# Substitutions in a nanobody against an Escherichia coli DUF1436 domain-containing protein

The target is a DUF1436 domain-containing protein from Escherichia coli.

Target sequence: MNSVKHFPVGCITEVYEYKDYFWVIEKSFQVWPDEGGPTERVALAGSLPVHCTSKDIGDVCLKALLNFNSQKPPYKPWELTELRKLFCSWVGVKNWNSFYKNARYVWVMGDNLGKVEIIPVDNCNLFPYETGINDSAIYVDNGFDSEGLGSGIFKAFKYATNHPDRKK

Starting nanobody (VHH), numbered sequentially along the chain: EVQLVESGGGLVQAGGSLRLSCAASGFTFSSNRMTWYRQAPGKEREWVAAISSSGTTKYADSVKGRFTISRDNSKNTVYLQMNSLKPEDTAVYYCNVFRLGSNGFFRSYWGQGTQVTVSS

Modelled complex:
């Protein structure tokens, strides 16, 4: 018998799809960890080929959610050059703009009941900035079920977009 | 529902000043951190300044000493006083709150933005 499981308060991970891989990113609160607020990318939780199983991607994302806020951000939120270089080093790319403009991603958020909300992102590098496609959100009742979590992530990717030239 | 409405943008000559406002509704304003971001055409959104629920402030290095963030909890409004403006400050300015939504998940909420144009 298992007790009711829960995720860290405010936890989120990001799953990027670029070329043939998924990249799962651990996050922490940016500035005031005790008040919640915006989050910052702090580590690569893992990478997987896009043909991985639902359980494979679910396992990595579950680890990333449970590790939320376990590391202090290495740079301030306004140090974009350093943050971009760091991210590029995790995913093995030289050029941030080429990666970001061609990547799709989703936000994966856990709650205090062990449920997960997955928001597909419109990764538009034009105004407006990246935007959650909230009407296409996927809900996973048990985020500790890696197969179910991974299946939800794959469903959310059906709606995620990258529109570097969408507005003009 | 959470709503954020920015105002006070406009066209100003370099060295000039503007004061932006962000009127907030739909949440307990006094309990939440508020952040200003900006985005120039073709660039990624840039963090500018933040103010905690207790009034503690932080600034990006590029605006420190020129910009002042403040809040008036009685008016549910956050302000950005921008002095000594430079052409590099040209952008759409957005206010932001990141908070627990009614469905139990954290969400980032944005206003529609207000345009600031600094001519040389």
């Amino acid at each position: 018998m298992n007790s009711v499981k829960h995720f860290p308060v405010g936890c989120i991970t990001e799953v990027y799809e670029y070329k043939d891989y998924f990249w799962v990113i651990e996050k922490s609160f940016q500035v005031w960890p005790d008040e919640g607020g915006p989050t910052e990318r702090v580590a690569l939780a893992g990478s997987l080929p896009v043909h991985c199983t639902s359980k494979d991607i679910g396992d990595v994302c579950l680890k990333a959610l449970l590790n939320f806020n376990s590391q202090k951000p290495p740079y301030k939120p306004w140090e974009l050059t350093e943050l971009r270089k760091l991210f590029c080093s995790w995913v093995g790319v030289k050029n941030w703009n080429s990666f970001y403009k061609n990547a799709r991603y989703v936000w994966v958020m856990g709650d205090n009941l062990g449920k997960v909300e997955i928001i597909p992102v419109d990764n538009c590098n034009l105004f407006p900035y990246e935007t959650g496609i909230n009407d296409s959100a996927i809900y996973v009742d048990n985020g500790f079920d890696s197969e179910g979590l991974g299946s939800g992530i794959f469903k959310a990717f059906k709606y995620a977009t990258n529109h570097p030239d969408r507005k003009k | 529902e959470v709503q954020l409405v920015e105002s006070g943008g406009g066209l100003v000559q370099a060295g000039g000043s503007l004061r932006l406002s962000c009127a907030a509704s739909g949440f307990t304003f006094s309990s939440n951190r508020m952040t200003w971001y900006r985005q120039a055409p073709g660039k990624e959104r840039e963090w500018v300044a933040a103010i905690s629920s207790s009034g503690t402030t932080k600034y990006a290095d590029s605006v420190k000493g020129r910009f002042t963030i403040s809040r008036d909890n009685s008016k549910n409004t956050v302000y950005l006083q921008m002095n000594s403006l430079k052409p590099e400050d040209t952008a759409v300015y957005y206010c932001n709150v990141f908070r627990l939504g009614s469905n139990g998940f954290f969400r980032s909420y944005w206003g529609q933005g207000t345009q600031v144009t600094v001519s040389s």

All structures and binding outcomes described here are computational predictions, not measurements.

## F98Y

The CDR3 substitution F98Y is predicted to strengthen binding relative to the starting design. The binder's Phe98 lies against target Gly37 and Pro38, and Tyr98 keeps these contacts while also reaching target Thr39. Tyrosine retains the aromatic ring and extends it with a hydroxyl, which probably lets it cover more of this surface without disturbing the existing fit. F98Y is carried forward.

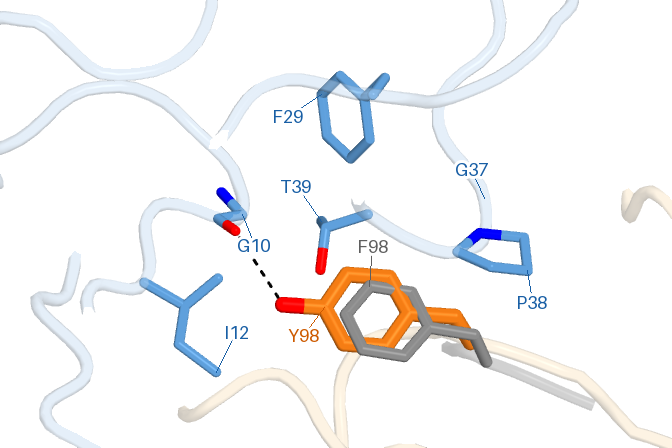
F98Y with target Gly10, Ile12, Phe29, Gly37, Pro38 and Thr39, showing the old side chain in gray, the new one in orange and target residues in blue. Dashes in these pictures mark polar contacts in a single prediction; the text counts only contacts that most of the models share.

## K58Y and R107L

Together, K58Y in CDR2 and R107L in CDR3 are predicted to weaken binding greatly. In the best design so far, binder Lys58 rests against target Val31 and Trp32, and binder Arg107 forms a salt bridge with target Glu117. The new design cannot be placed reliably on the target, so its contacts are unknown. Leucine cannot form a salt bridge, which is a plausible cause, but the effects of the two substitutions are not separated. Neither is kept.

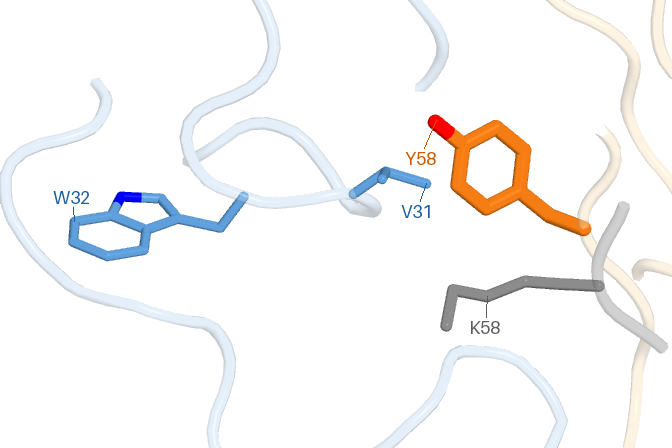
K58Y with target Val31 and Trp32.

## F105H

With F105H in CDR3, predicted binding is much weaker. The binder's Phe105 occupies a broad patch on the target's strands, made up of Met109, Gly110, Asp111, Lys115, Val116, Glu117 and Tyr139. No dependable binding arrangement emerges for the histidine design. Its smaller, more polar ring may be a poor match for the backbone and nonpolar side-chain atoms that phenylalanine covers. Phe105 stays.

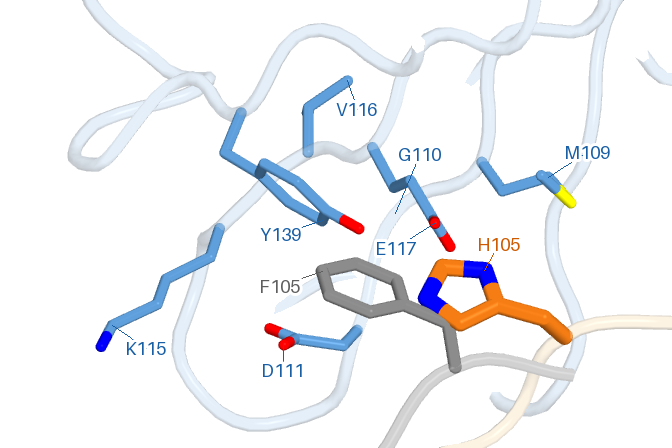
F105H with target Met109, Gly110, Asp111, Lys115, Val116, Glu117 and Tyr139.

## R107Y

On its own, R107Y is predicted to diminish binding sharply. A neutral tyrosine replaces the binder arginine that pairs with target Glu117, and the modelled complex becomes too uncertain to assign new contacts. This design isolates position 107 and suggests that an aromatic ring with a hydroxyl cannot stand in for the charge pair. Arg107 is retained.

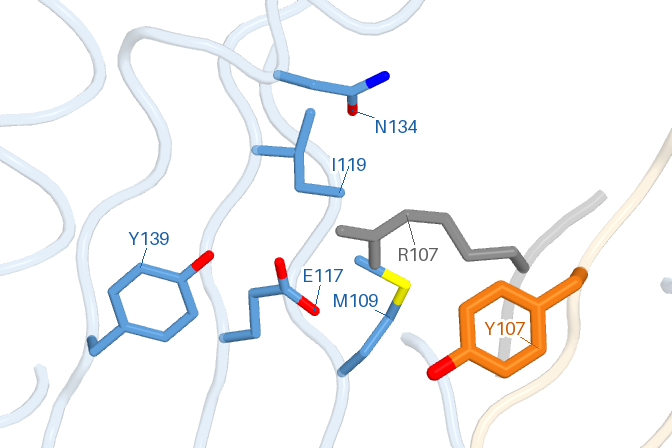
R107Y with target Met109, Glu117, Ile119, Asn134 and Tyr139.

## A50W and R107K

Combining A50W in CDR2 with R107K is predicted to be very harmful. The binder's Ala50 contacts target Trp32, whereas the bulky Trp50 meets target Val31. Binder Arg33 also switches its packing from Trp32 to Val31, and binder Ser52 and Thr56 lose contact with Trp32, as though the added indole crowds the site.

Lys107 keeps the positive charge but makes no stable target contact, so arginine's reach and guanidinium geometry may matter as well. Either substitution could account for the loss, and both are discarded.

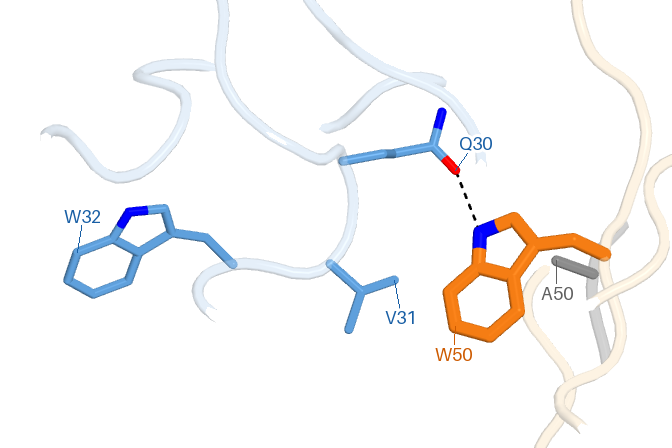
A50W with target Gln30, Val31 and Trp32.

## T56S and Y59M

The CDR2 pair T56S and Y59M is predicted to boost binding. Binder residue 56 loses a methyl group but remains against target Trp32, and binder residue 59 only grazes target Trp78, as either tyrosine or methionine. The contacts do not explain the gain, and neither substitution can be credited alone. Both join F98Y in the best design so far.

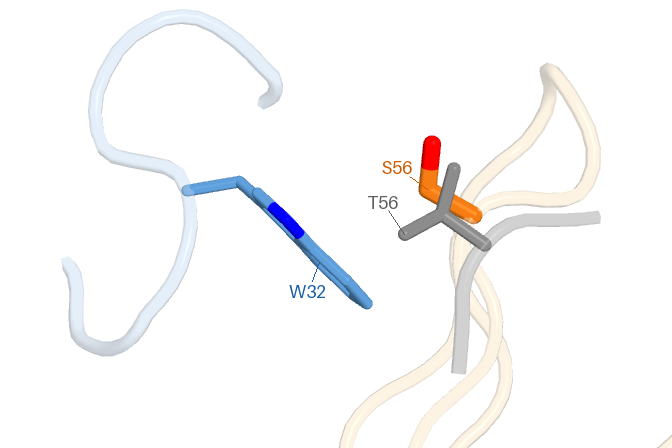
T56S with target Trp32.

## I51R and F106V

Predicted binding is far weaker when I51R in CDR2 accompanies F106V in CDR3. The binder's Ile51 is at the margin of target Trp32, and Arg51 finds no lasting partner. Binder Phe106 covers target Val9 and Gly10, but the shorter Val106 reaches only Gly10.

Elsewhere, binder Trp47 loses its hydrogen bond to target Gln30 and its contact with Val31, although binder Arg33 gains a salt bridge to target Glu35. Reduced nonpolar coverage is a reasonable explanation, but the share of each substitution is unknown. Both are dropped.

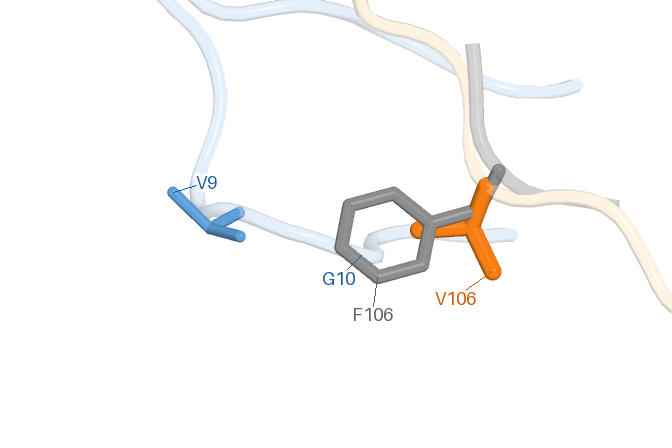
F106V with target Val9 and Gly10.

## F105R

F105R is predicted to weaken binding severely. The binder's Arg105 still contacts target Met109 and forms salt bridges with Asp111 and Glu117, but it gives up target Gly110, Lys115, Val116 and Tyr139. Neighbouring binder Phe106 leaves target Val9 and picks up Phe29 and Gly36, suggesting that the loop shifts. Although the patch contains acidic residues, pairing with their charges apparently does not make up for the fit of the phenyl ring. The substitution is not kept.

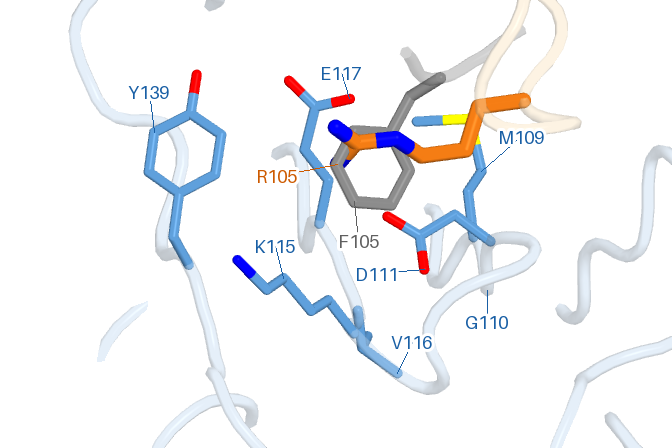
F105R with target Met109, Gly110, Asp111, Lys115, Val116, Glu117 and Tyr139.

## S52T

Predicted binding is essentially unchanged by S52T in CDR2. Like serine, the binder's Thr52 lies against target Trp32, and it additionally touches target Glu35. The adjacent binder Ser53, however, loses its hydrogen bonds to Glu35. The added packing and lost polar contacts may offset each other, and Ser52 remains.

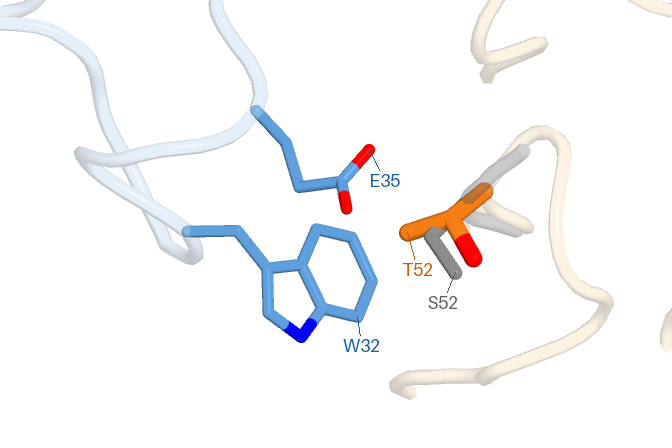
S52T with target Trp32 and Glu35.

## I51W

I51W is predicted to be harmless but brings no clear benefit. Despite its size, the binder's Trp51 only brushes target Trp32, as isoleucine does, which suggests that this side chain lies largely outside the interface. A hydrogen bond appears between binder Ser54 and target Glu35. The best design so far keeps Ile51.

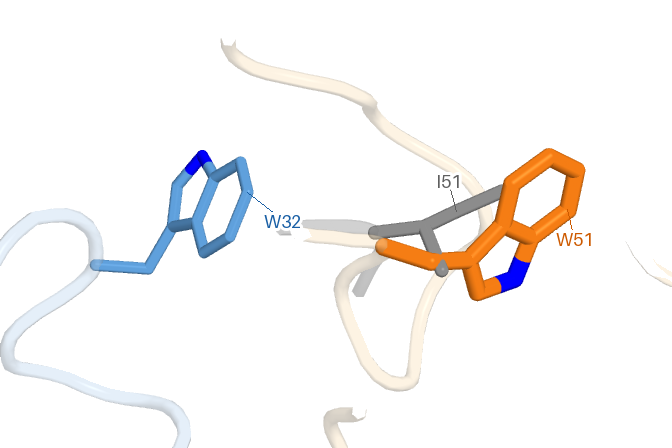
I51W with target Trp32.

## F105L

The F105L design has much weaker predicted binding. It yields no trustworthy complex, so it is unclear whether any of the binder's Phe105 contacts, such as those with target Met109 and Tyr139, survive. Leucine is hydrophobic but branched and smaller, which suggests that this patch needs a broad, flat ring as well as nonpolar character. Phe105 is retained.

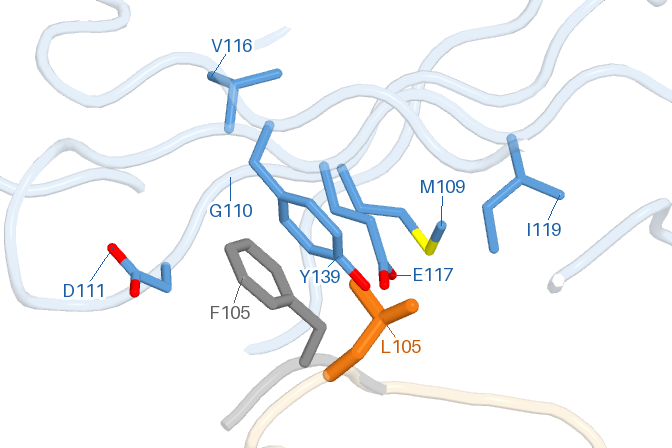
F105L, superimposed on the earlier design's pose, with target Met109, Gly110, Asp111, Val116, Glu117, Ile119 and Tyr139.

## I51L

I51L leaves predicted binding about the same. The binder's Leu51, an isomer of the original residue, has the same marginal contact with target Trp32. Hydrogen bonds appear from binder Gln39 to target Tyr129 and from binder Ser54 to target Glu35, showing that extra modelled bonds need not mean a better design. The substitution is not adopted.

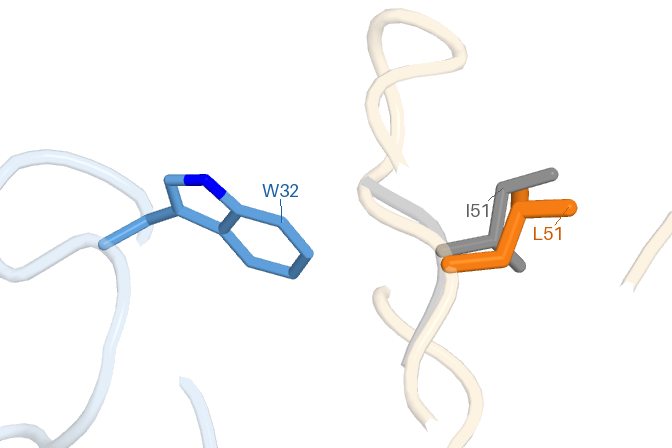
I51L with target Trp32.

## M59K and F105K

Introducing M59K and F105K together is predicted to diminish binding greatly. The binder's Met59 has only glancing contact with target Trp78, whereas its Phe105 is closely fitted to the target's strands. The new design's position on the target is uncertain. Given the other results at position 105, replacing the ring with a flexible, charged chain is the likelier cause, though M59K may contribute. Neither is carried forward.

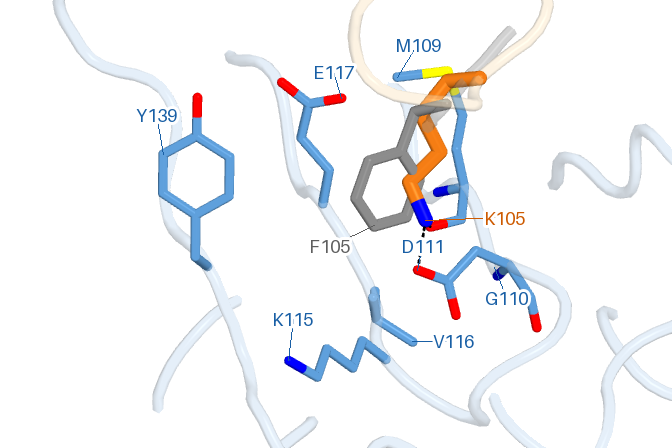
F105K with target Met109, Gly110, Asp111, Lys115, Val116, Glu117 and Tyr139.

## R33P

In CDR1, R33P is predicted to strengthen binding. The binder's Arg33 lies against target Trp32 and hydrogen bonds to the backbone of target Gln30, Trp32 and Gly36. Pro33 gives up those bonds and nestles against target Trp32, Glu35 and Gly37.

Elsewhere, binder Tyr37 gains contact with target Pro38, binder Ser54 hydrogen bonds to target Glu35, and binder Tyr98 bonds to the backbone of target Gly10, while binder Lys58 leaves target Trp32. A compact, rigid residue may let this target loop settle more closely against the surrounding binder surface. R33P becomes part of the best design so far.

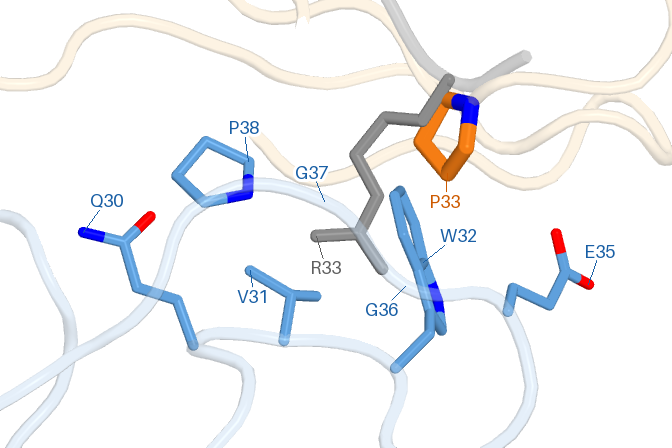
R33P with target Gln30, Val31, Trp32, Glu35, Gly36, Gly37 and Pro38.

## I51Y

I51Y makes little difference to predicted binding. The binder's Tyr51 skims target Trp32 much as isoleucine does. Small adjustments elsewhere, including contact between binder Pro33 and target Gly36 and a hydrogen bond from binder Tyr37 to target Gln30, bring no evident advantage. The result fits a peripheral role for position 51, and isoleucine stays.

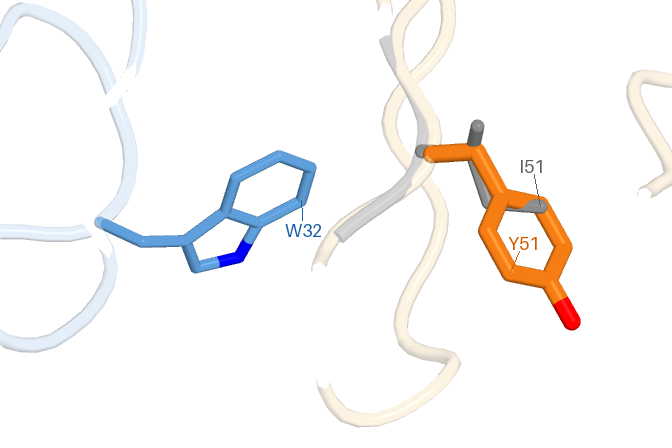
I51Y with target Trp32.

## S53V

The CDR2 substitution S53V is predicted to be neutral. The binder's Ser53 makes backbone and side-chain hydrogen bonds with target Glu35. Val53 keeps the backbone bond and replaces the hydroxyl interaction with packing, while binder Ser54 loses its bond to Glu35 and binder Ser56 its contact with target Trp32. These serine hydrogen bonds may be worth little because water competes for the same groups. Ser53 is kept.

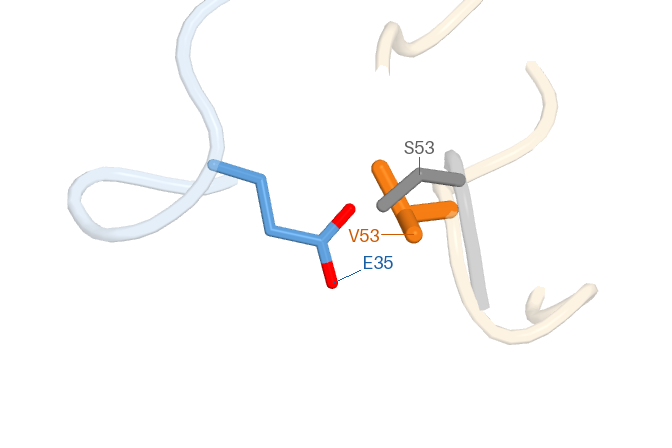
S53V with target Glu35.

## S56R and K58R

With S56R and K58R, predicted binding stays level with the best design so far. The binder's Arg56 keeps serine's contact with target Trp32 and adds salt bridges to Asp34 and Glu35. Binder Arg58 retains lysine's contacts with target Val31 and Trp78 and adds Trp32, but remains close to the similarly charged target Lys76.

Meanwhile, binder Pro33 loses target Trp32, and binder Tyr37 loses target Pro38. The new charge pairs may merely balance the lost packing. Neither substitution is adopted.

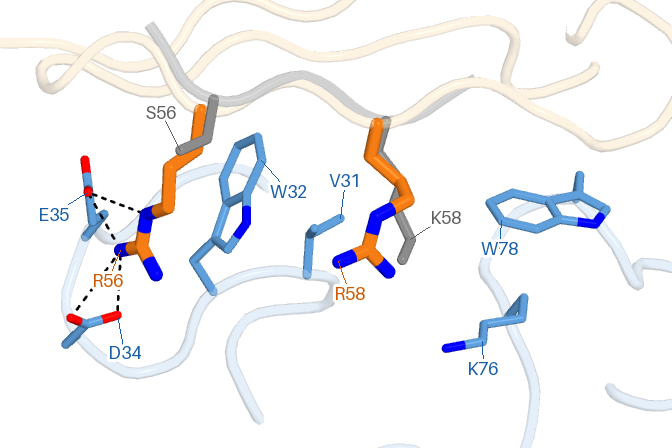
S56R and K58R with target Val31, Trp32, Asp34, Glu35, Lys76 and Trp78.

## I51K and N96D

Pairing I51K with N96D in CDR3 is predicted to be harmless, without improving binding. Before and after, binder residue 51 scarcely reaches target Trp32, and binder residue 96 scarcely reaches target Pro38. Binder Ser54 gains a backbone hydrogen bond with target Glu35. The new charges are probably tolerated because neither is buried against the target. The pair is not kept.

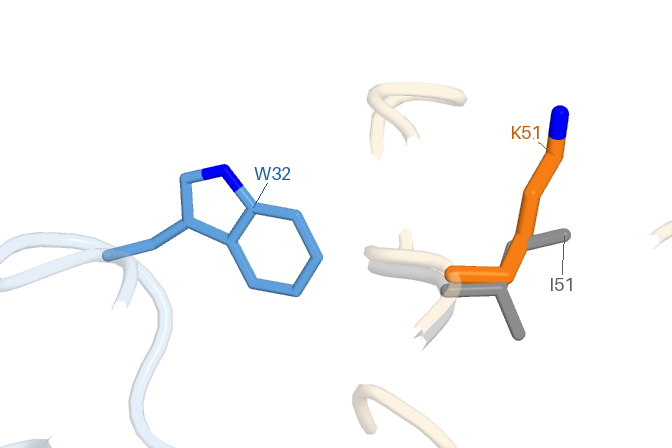
I51K with target Trp32.

## The design with R33P, T56S, Y59M and F98Y

The best design overall carries R33P, T56S, Y59M and F98Y. Its predicted binding is much stronger than that of the starting nanobody, and its interface is modelled with confidence.

Final sequence: EVQLVESGGGLVQAGGSLRLSCAASGFTFSSNPMTWYRQAPGKEREWVAAISSSGSTKMADSVKGRFTISRDNSKNTVYLQMNSLKPEDTAVYYCNVYRLGSNGFFRSYWGQGTQVTVSS

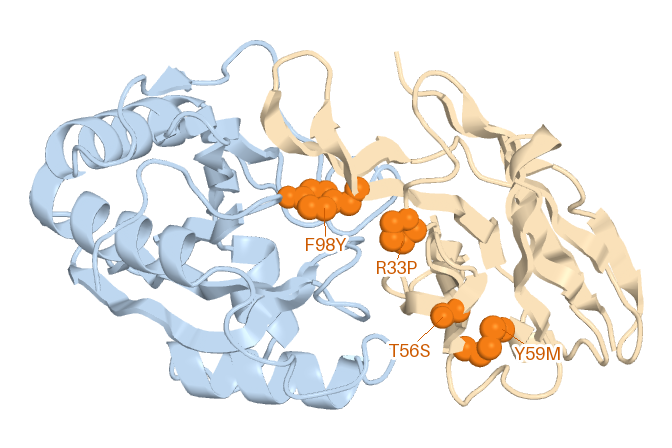
The whole final complex, with the target in pale blue, the binder in pale orange and the side chains that differ from the start as orange spheres.

## What the predictions favor against this target

Along the target's strands, the predictions favor a flat, nonpolar ring at binder position 105, covering the patch around target Met109, Val116 and Tyr139. Histidine, leucine and arginine each fall far short of phenylalanine. They also favor arginine at binder position 107, paired with target Glu117. Binder Phe106, against target Val9 and Gly10, appears worth keeping, although its replacement is tested only in a pair.

Around target residues 30 to 39, close fit appears more valuable than added charge. The predictions favor compact proline at binder position 33 and tyrosine at 98, with Ser56 and Met59 helpful as a pair. Small binder residues at 50, 52 and 56 surround target Trp32, and bulk at 50 may disrupt them. Binder position 51 tolerates varied side chains without gain, as do 52 and 53 for the modest changes tried.

The binder's framework completes the modelled interface, with Trp47 against target Val31, Pro77 and Trp78, and Glu44 paired with target Arg84, though neither binder position is tested. Overall, the predictions argue against shrinking the CDR3 phenylalanines, replacing Arg107, or trading well-fitted packing for new salt bridges.